Editing a nanobody against a Fournierella DUF3783 protein

The target is the DUF3783 domain-containing protein from Fournierella: MKAHIAALPPATALAWKVPEDSALDKVCTGAGVRLRTVKEEDLGRTVAALCGLPGAEEGGLNAGPADPTPALVLWGLDRKGLDAFLDRLKEAGVRIPLKAVVTDTNRAWTFAALLEELHAEHRAVQNDGK

The starting nanobody, numbered sequentially along its chain, is: EVQLVESGGRLVRTGGSLRLSCAASGLTVSNYAMSWFRQAPGKEREVVADIPASGNFTWHADFVKGRFTISRDNAKNTVYLQMNSLKPEDTAVYYCARPGLLISGGRDHWGQGTQVTVSS

Predicted starting complex, target first:
């Protein structure tokens, strides 16, 4: 029986449009990371709600179309755990172009809004690199 | 080189208003999510507000909701924090930041901070 007081969920990976035949599930299992697939009906939910964080606002239920570029959003790993997880992804040949961590600010965003901002930052970084 | 320079912090009375500015160079503010943080003496730094690159929405922490408003002026490459109904507990150093969203997308950038002091 799990207590609700101060209990936090396990480290979580939110996956958007990652192919089902990828090794992502195995990497997550081996790292003790809970994998949740984000569906189009979930796009209006907050990142915190999708991670199961206590007190999270649920967000809206209106899901608009979103860019199908695969993304992975990670909660609950410290720096060492994050680096190890990313190394495991590389070793397994799992390639996800948009990867981000949950922060105190973006946890309150809807998943759709987070995806929009990941794409915007991705484009901006590519342009700055030209 | 990226620089974020905050200004506008000063002493104000309880109930007063203040607008903080964050002028950016080396970085186009409309291309990134931008945030305001604050740190009161003896406390950890905490996020106050965020404006995404799109500008389609803003986020504000519950302790400032309804009182503070983040905004930006793309032509001036400047982010603002309008602070109304100030309380003594709002006393802090306020920081402008560009926290990176993408793991591979770059490093966080922080300003030097501007002091806001709210008196009785």
């Amino acid at each position: 029986m799990k207590a609700h007081i101060a209990a936090l969920p396990p480290a979580t990976a939110l996956a958007w449009k990652v192919p089902e035949d990828s090794a992502l599930d195995k990497v997550c299992t081996g790292a003790g990371v809970r994998l949740r697939t984000v569906k189009e009906e979930d796009l209006g939910r907050t990142v915190a709600a999708l991670c199961g964080l206590p007190g999270a606002e649920e967000g809206g239920l209106n899901a608009g179309p979103a860019d199908p570029t695969p993304a992975l959003v990670l909660w609950g790993l410290d720096r060492k755990g994050l680096d190890a997880f990313l190394d495991r992804l590389k070793e397994a040949g799992v390639r996800i172009p948009l990867k981000a961590v949950v922060t105190d600010t973006n946890r309150a965003w809807t998943f759709a809004a987070l995806l929009e901002e990941l794409h915007a930052e991705h484009r901006a970084v590519q342009n700055d690199g030209k | 080189e990226v620089q974020l320079v905050e200004s506008g912090g000063r002493l104000v009375r309880t109930g007063g208003s203040l607008r903080l500015s964050c002028a950016a160079s080396g970085l186009t503010v409309s291309n990134y999510a931008m945030s305001w943080f604050r740190q009161a003496p003896g406390k950890e730094r905490e996020v106050v507000a965020d404006i995404p690159a799109s500008g389609n929405f803003t986020w504000h922490a519950d302790f400032v909701k309804g009182r503070f408003t983040i905004s930006r002026d793309n032509a001036k490459n400047t982010v603002y924090l309008q602070m109304n109904s100030l309380k003594p507990e709002d006393t802090a150093v306020y920081y402008c930041a560009r926290p990176g969203l993408l793991i591979s997308g770059g490093r966080d950038h922080w300003g030097q901070g501007t002091q806001v002091t709210v008196s009785s």

All structures and binding changes described here are computed predictions, not laboratory observations.

How does the binder edit Y to H at position 32 affect affinity?

Result: Predicted affinity decreases. Binder Y32 rests against target E121 and A124 and hydrogen-bonds to D128. Histidine may be too short to do the same, but the candidate has no reliable modelled structure to confirm this. The starting design remains the baseline, the best design so far.

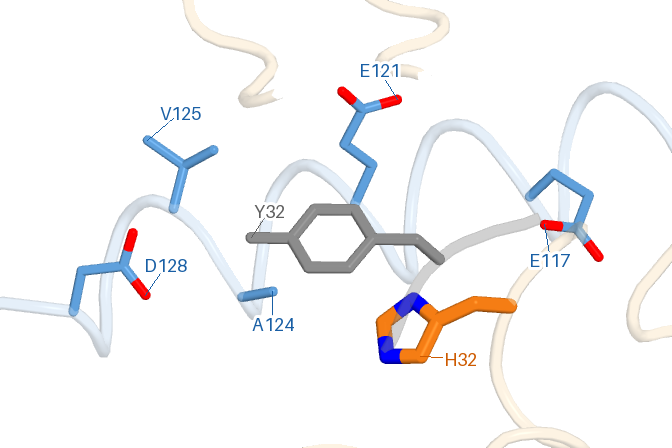
Y to H at position 32, with the old side chain gray, the new one orange, and target residues including E121, A124 and D128 blue. These views use one predicted model apiece and draw its polar contacts as dashes; the text goes by what most predictions agree on, which may be fewer bonds.

Does N to R at position 56 lose or gain affinity relative to the baseline?

Result: Neither gain nor loss is predicted. Binder N56, in CDR2, only grazes target E116, whereas arginine forms a salt bridge with it. The cost of taking both charges out of water may cancel their attraction. The edit is not kept.

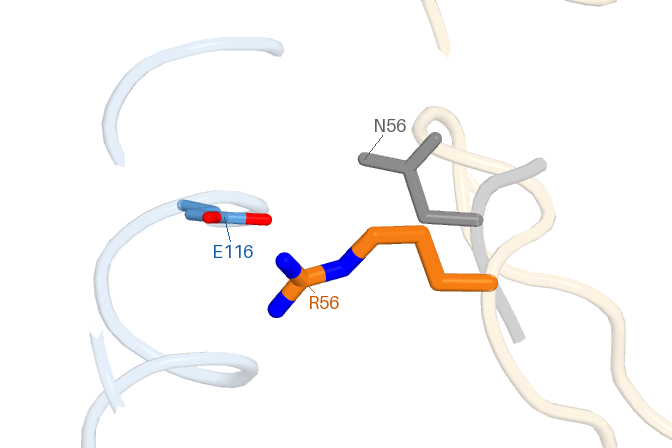
N to R at position 56, beside target E116.

Does the candidate with F to Y at position 57 retain less affinity than the baseline?

Result: Yes, it is predicted to retain less. Binder F57, in CDR2, lies against target W109 and A113. A hydroxyl may be unwelcome on this nonpolar patch, though the candidate's placement is uncertain. F57 stays.

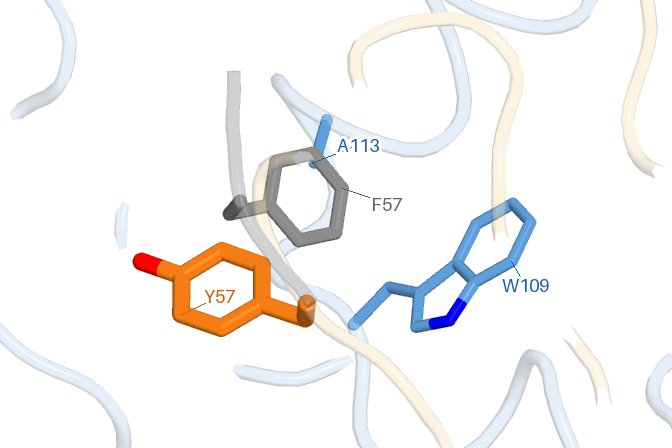
F to Y at position 57, with target W109 and A113.

Does I to D at position 103 help or hurt?

Result: It hurts predicted binding. Binder I103, in CDR3, nestles among target L86, K99, A100 and V101, and its backbone hydrogen-bonds to that of K99 in a target strand. The candidate cannot be placed confidently, but burying a charge among these largely nonpolar groups is probably costly. The edit is dropped.

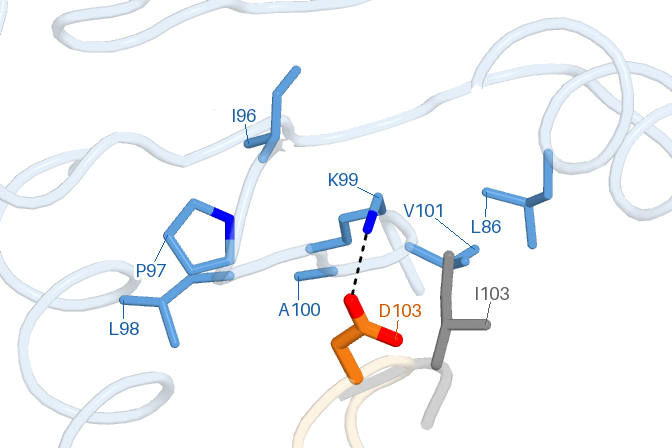
I to D at position 103, with target L86, K99, A100 and V101.

With L to V at position 101, does the binder gain or lose affinity?

Result: It is computed to lose affinity. Binder L101 contacts target W109, E117 and L118, while its backbone hydrogen-bonds to E121. The shorter valine may fail to fill this space, although no dependable structure shows it. L101 stays.

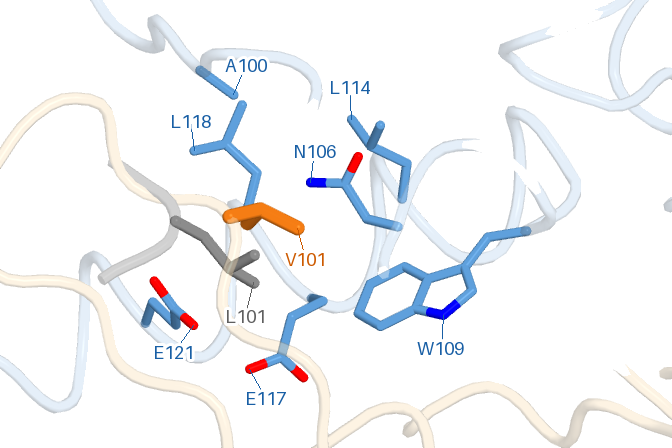
L to V at position 101, with target W109, E117, L118 and E121.

Is the candidate with A to L at position 33 a tighter or a looser binder than the baseline?

Result: Much tighter, by prediction. Both side chains, in CDR1, touch target W109, but leucine plausibly covers more of its broad ring. Elsewhere, binder D50 gains a hydrogen bond to target T105, and binder N31 loses contact with target A124. This candidate becomes the baseline.

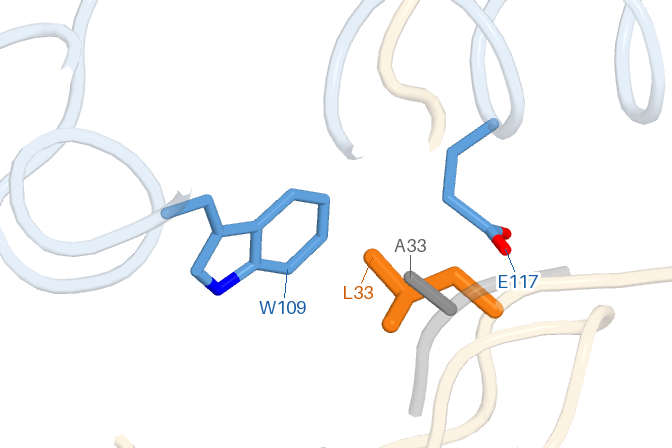
A to L at position 33, with target W109 and E117.

On this baseline, what effect does F to Y at position 57 have on affinity?

Result: Modelled affinity falls sharply. Binder F57 sits against target W109 and A113, while tyrosine only brushes A113. Binder V47 also loses contact with target T105. The hydroxyl may push the ring out of its seat. The edit is dropped.

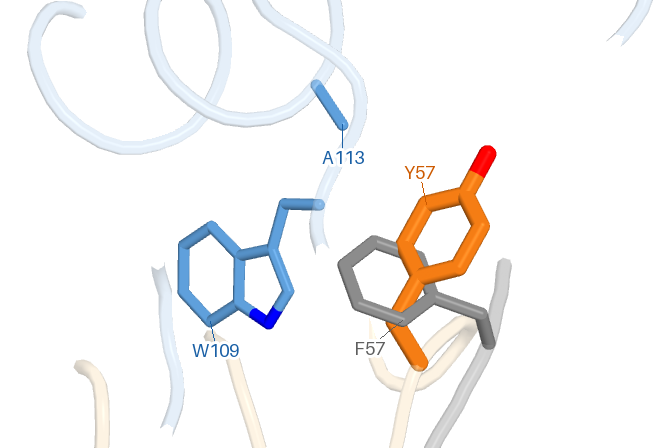
F to Y at position 57, near target W109 and A113.

With binder L33 in place, does L to V at position 101 lose or gain affinity?

Result: A large loss is predicted. Binder L101 still lies against target W109, E117 and L118, and the valine candidate again lacks a trustworthy structure. The larger residue at binder position 33 apparently cannot make up for a shorter one here. L101 stays.

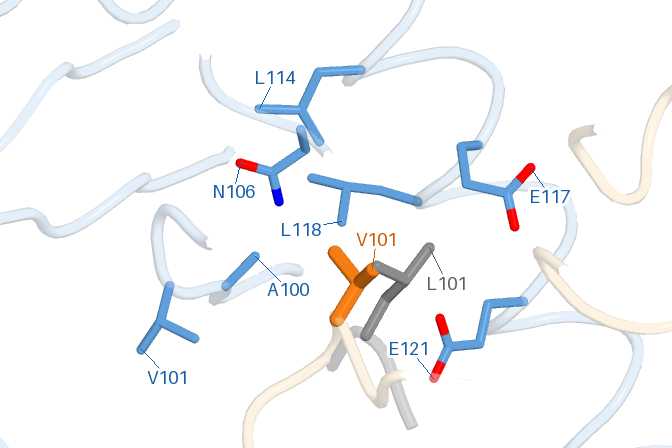
L to V at position 101, near target E117, L118 and E121.

Does P to G at position 52 leave the binder with less affinity than the baseline?

Result: No, it is expected to hold more. Binder P52 presses on target E117, which glycine scarcely reaches. However, binder D50 now touches and hydrogen-bonds to target W109, and binder F57 meets target E117, while binder V47, D50 and W59 give up contacts with target T105. Removing the rigid proline may let CDR2 settle differently. The edit joins L33 in the baseline.

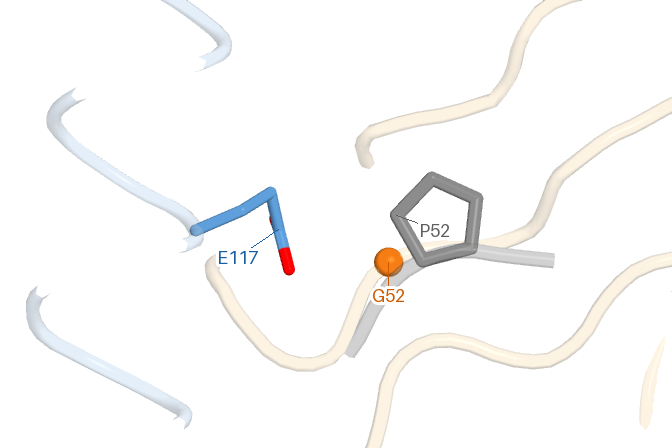
P to G at position 52, beside target E117.

Alongside binder G52, does F to Y at position 57 help or hurt?

Result: It hurts predicted binding badly. Tyrosine keeps the contacts with target W109 and A113 but loses E117, while binder V47 regains target T105. Since this edit loses on three baselines, the hydroxyl itself seems to be the problem. F57 stays.

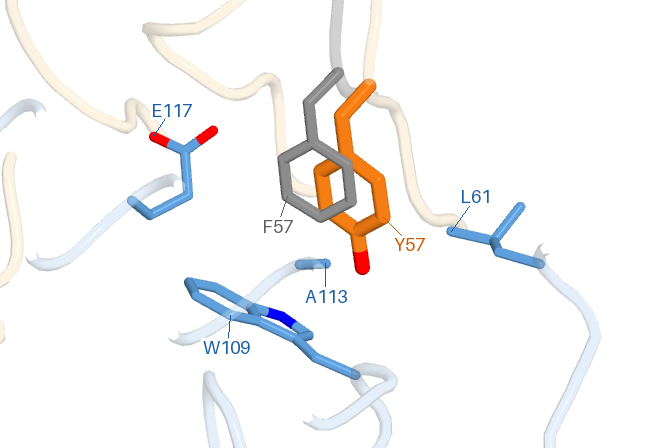
F to Y at position 57, with target W109, A113 and E117.

Does the candidate with W to F at position 59 gain or lose affinity?

Result: Neither; computed affinity is about unchanged. Both rings lie against target A108 and W109, suggesting that the smaller one supplies enough surface. The baseline keeps W59.

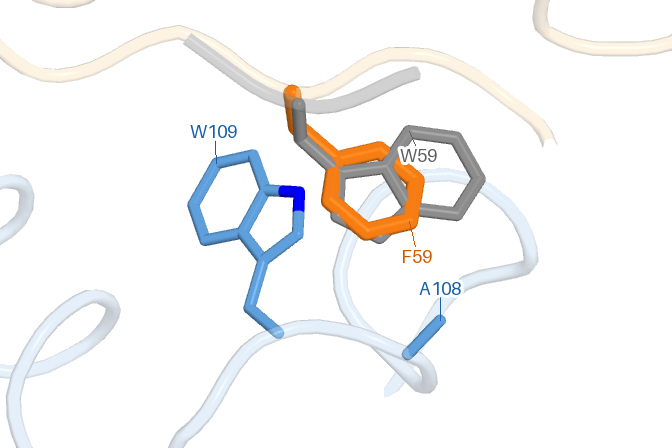
W to F at position 59, with target A108 and W109.

Does Y to I at position 32 make a tighter or a looser binder?

Result: Far looser, in the model. In this baseline, binder Y32 rests on target A124, whereas isoleucine touches target E121 instead. A long, flat ring may fit this stretch of helix better than a short, branched side chain. The edit is dropped.

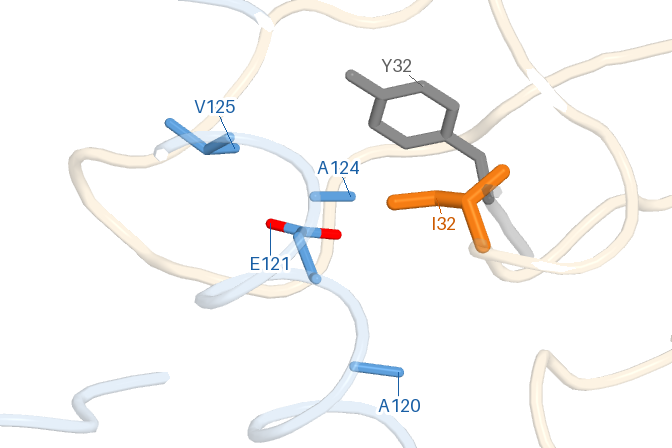
Y to I at position 32, with target E121 and A124.

How does S to R at position 35 affect affinity?

Result: No discernible effect is predicted. Binder S35 hardly reaches target T105, while arginine hydrogen-bonds to it. Several other contacts shift, and the lost hydrogen bond from binder D50 to target W109 may offset the gain. S35 stays.

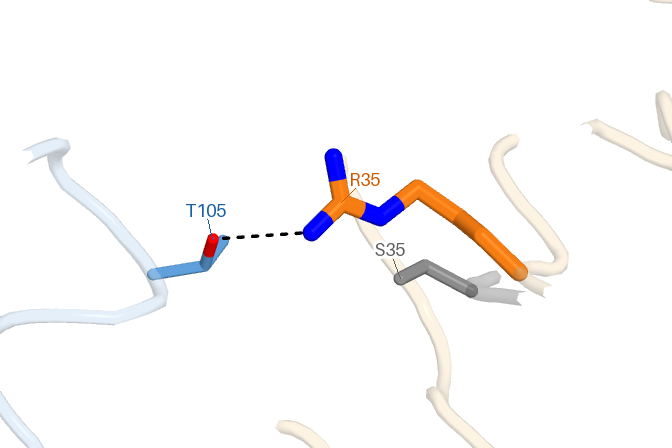
S to R at position 35, beside target T105.

Relative to the baseline, does G to T at position 106 lose or gain affinity?

Result: The prediction shows neither gain nor loss. Binder G106 has no lasting target contact. Threonine touches target E121 and V125 and hydrogen-bonds to E121, but binder R98 loses its salt bridge to that glutamate. One partner seems simply to replace another, and the edit is not kept.

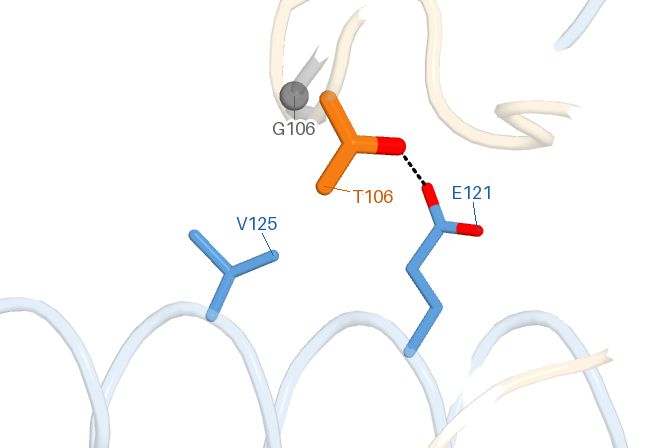
G to T at position 106, with target E121 and V125.

Does the candidate with Y to H at position 32 retain less affinity than the current baseline?

Result: Yes, it is computed to retain less. Binder Y32 lies against target A124, but histidine only skims A124 and D128. This again suggests that the position needs tyrosine's reach. Y32 stays.

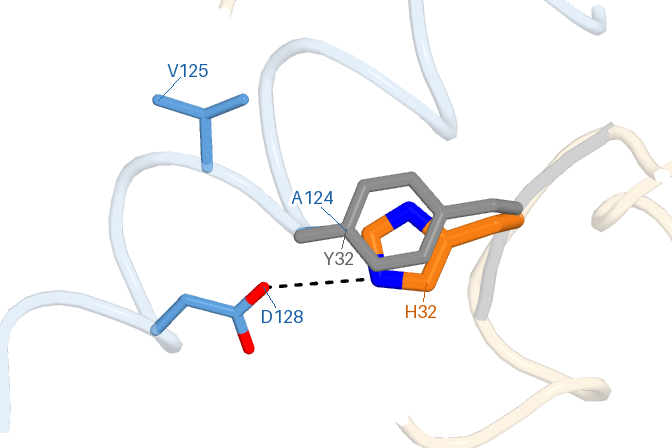
Y to H at position 32, near target A124, V125 and D128.

Does D to V at position 50 help or hurt?

Result: Neither, by prediction. Valine keeps binder D50's contact with target W109 but cannot make its hydrogen bond. Binder L33 gains contact with target E117, and binder V47 with target T105, so added packing may compensate. The baseline keeps D50.

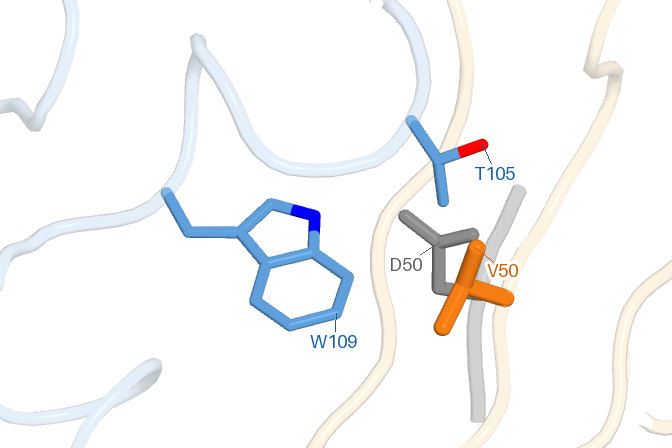
D to V at position 50, with target T105 and W109.

With F to L at position 57, does the binder gain or lose affinity?

Result: It is expected to lose affinity. Leucine still meets target W109 and E117 but misses A113. Binder D50 loses its hydrogen bond to target W109, although binder V47 gains contact with target T105. Nonpolar character alone seems insufficient without phenylalanine's shape. The edit is dropped.

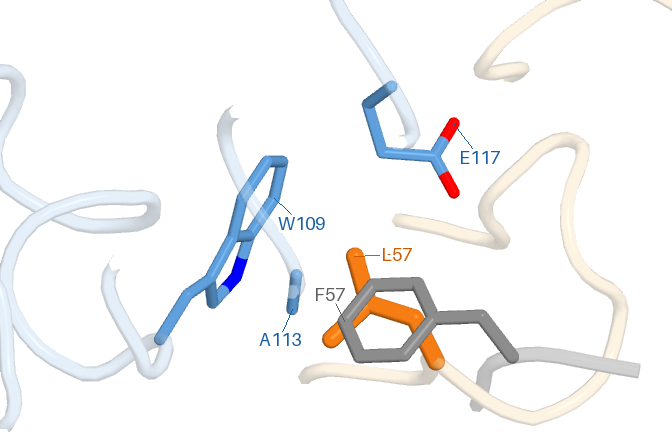
F to L at position 57, with target W109, A113 and E117.

Is the candidate with L to Y at position 33 a tighter or a looser binder than the baseline?

Result: Much looser, as modelled. Binder L33 contacts target W109, while tyrosine reaches T105 and E117 as well. Yet binder W59 loses its contact with target W109, so the bulky, polar ring may crowd the site. Touching more residues need not mean a better fit. L33 stays.

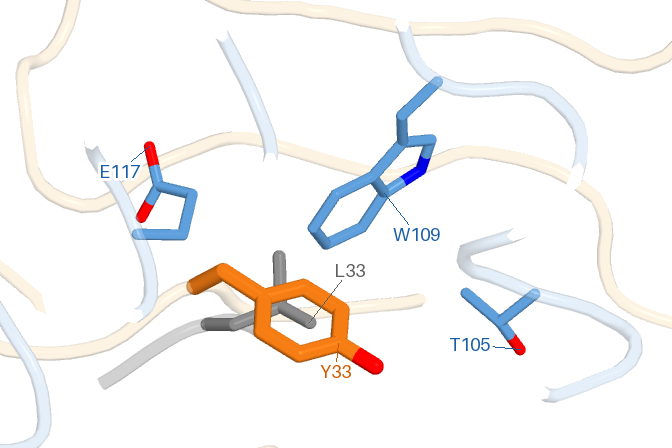
L to Y at position 33, with target T105, W109 and E117.

The best design overall carries A to L at position 33 and P to G at position 52, and is predicted to bind far better than the start: EVQLVESGGRLVRTGGSLRLSCAASGLTVSNYLMSWFRQAPGKEREVVADIGASGNFTWHADFVKGRFTISRDNAKNTVYLQMNSLKPEDTAVYYCARPGLLISGGRDHWGQGTQVTVSS

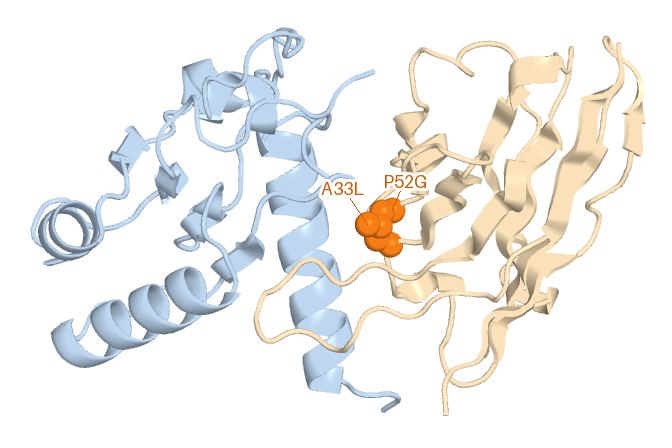
The whole final complex, with the target pale blue, the binder pale orange and the side chains that differ from the start as orange spheres.

The predictions favor a binder that surrounds target W109 with well-fitted nonpolar side chains: leucine at positions 33 and 101 and phenylalanine at 57, with either tryptophan or phenylalanine at 59. They also favor tyrosine at binder position 32 against target A124, flexible glycine at binder position 52, and isoleucine at binder position 103 against the target strand. In the modelled interface, binder A53 and S54 hydrogen-bond to target E117, while binder R98 and the backbones of binder L101 and L102 engage target E121.

The predictions disfavor tyrosine at binder positions 33 and 57, smaller replacements at 32, 57 and 101, and a negative charge at 103. New polar contacts from binder positions 35, 56 and 106 bring no clear predicted benefit, so fit appears to matter more here than an extra hydrogen bond or salt bridge.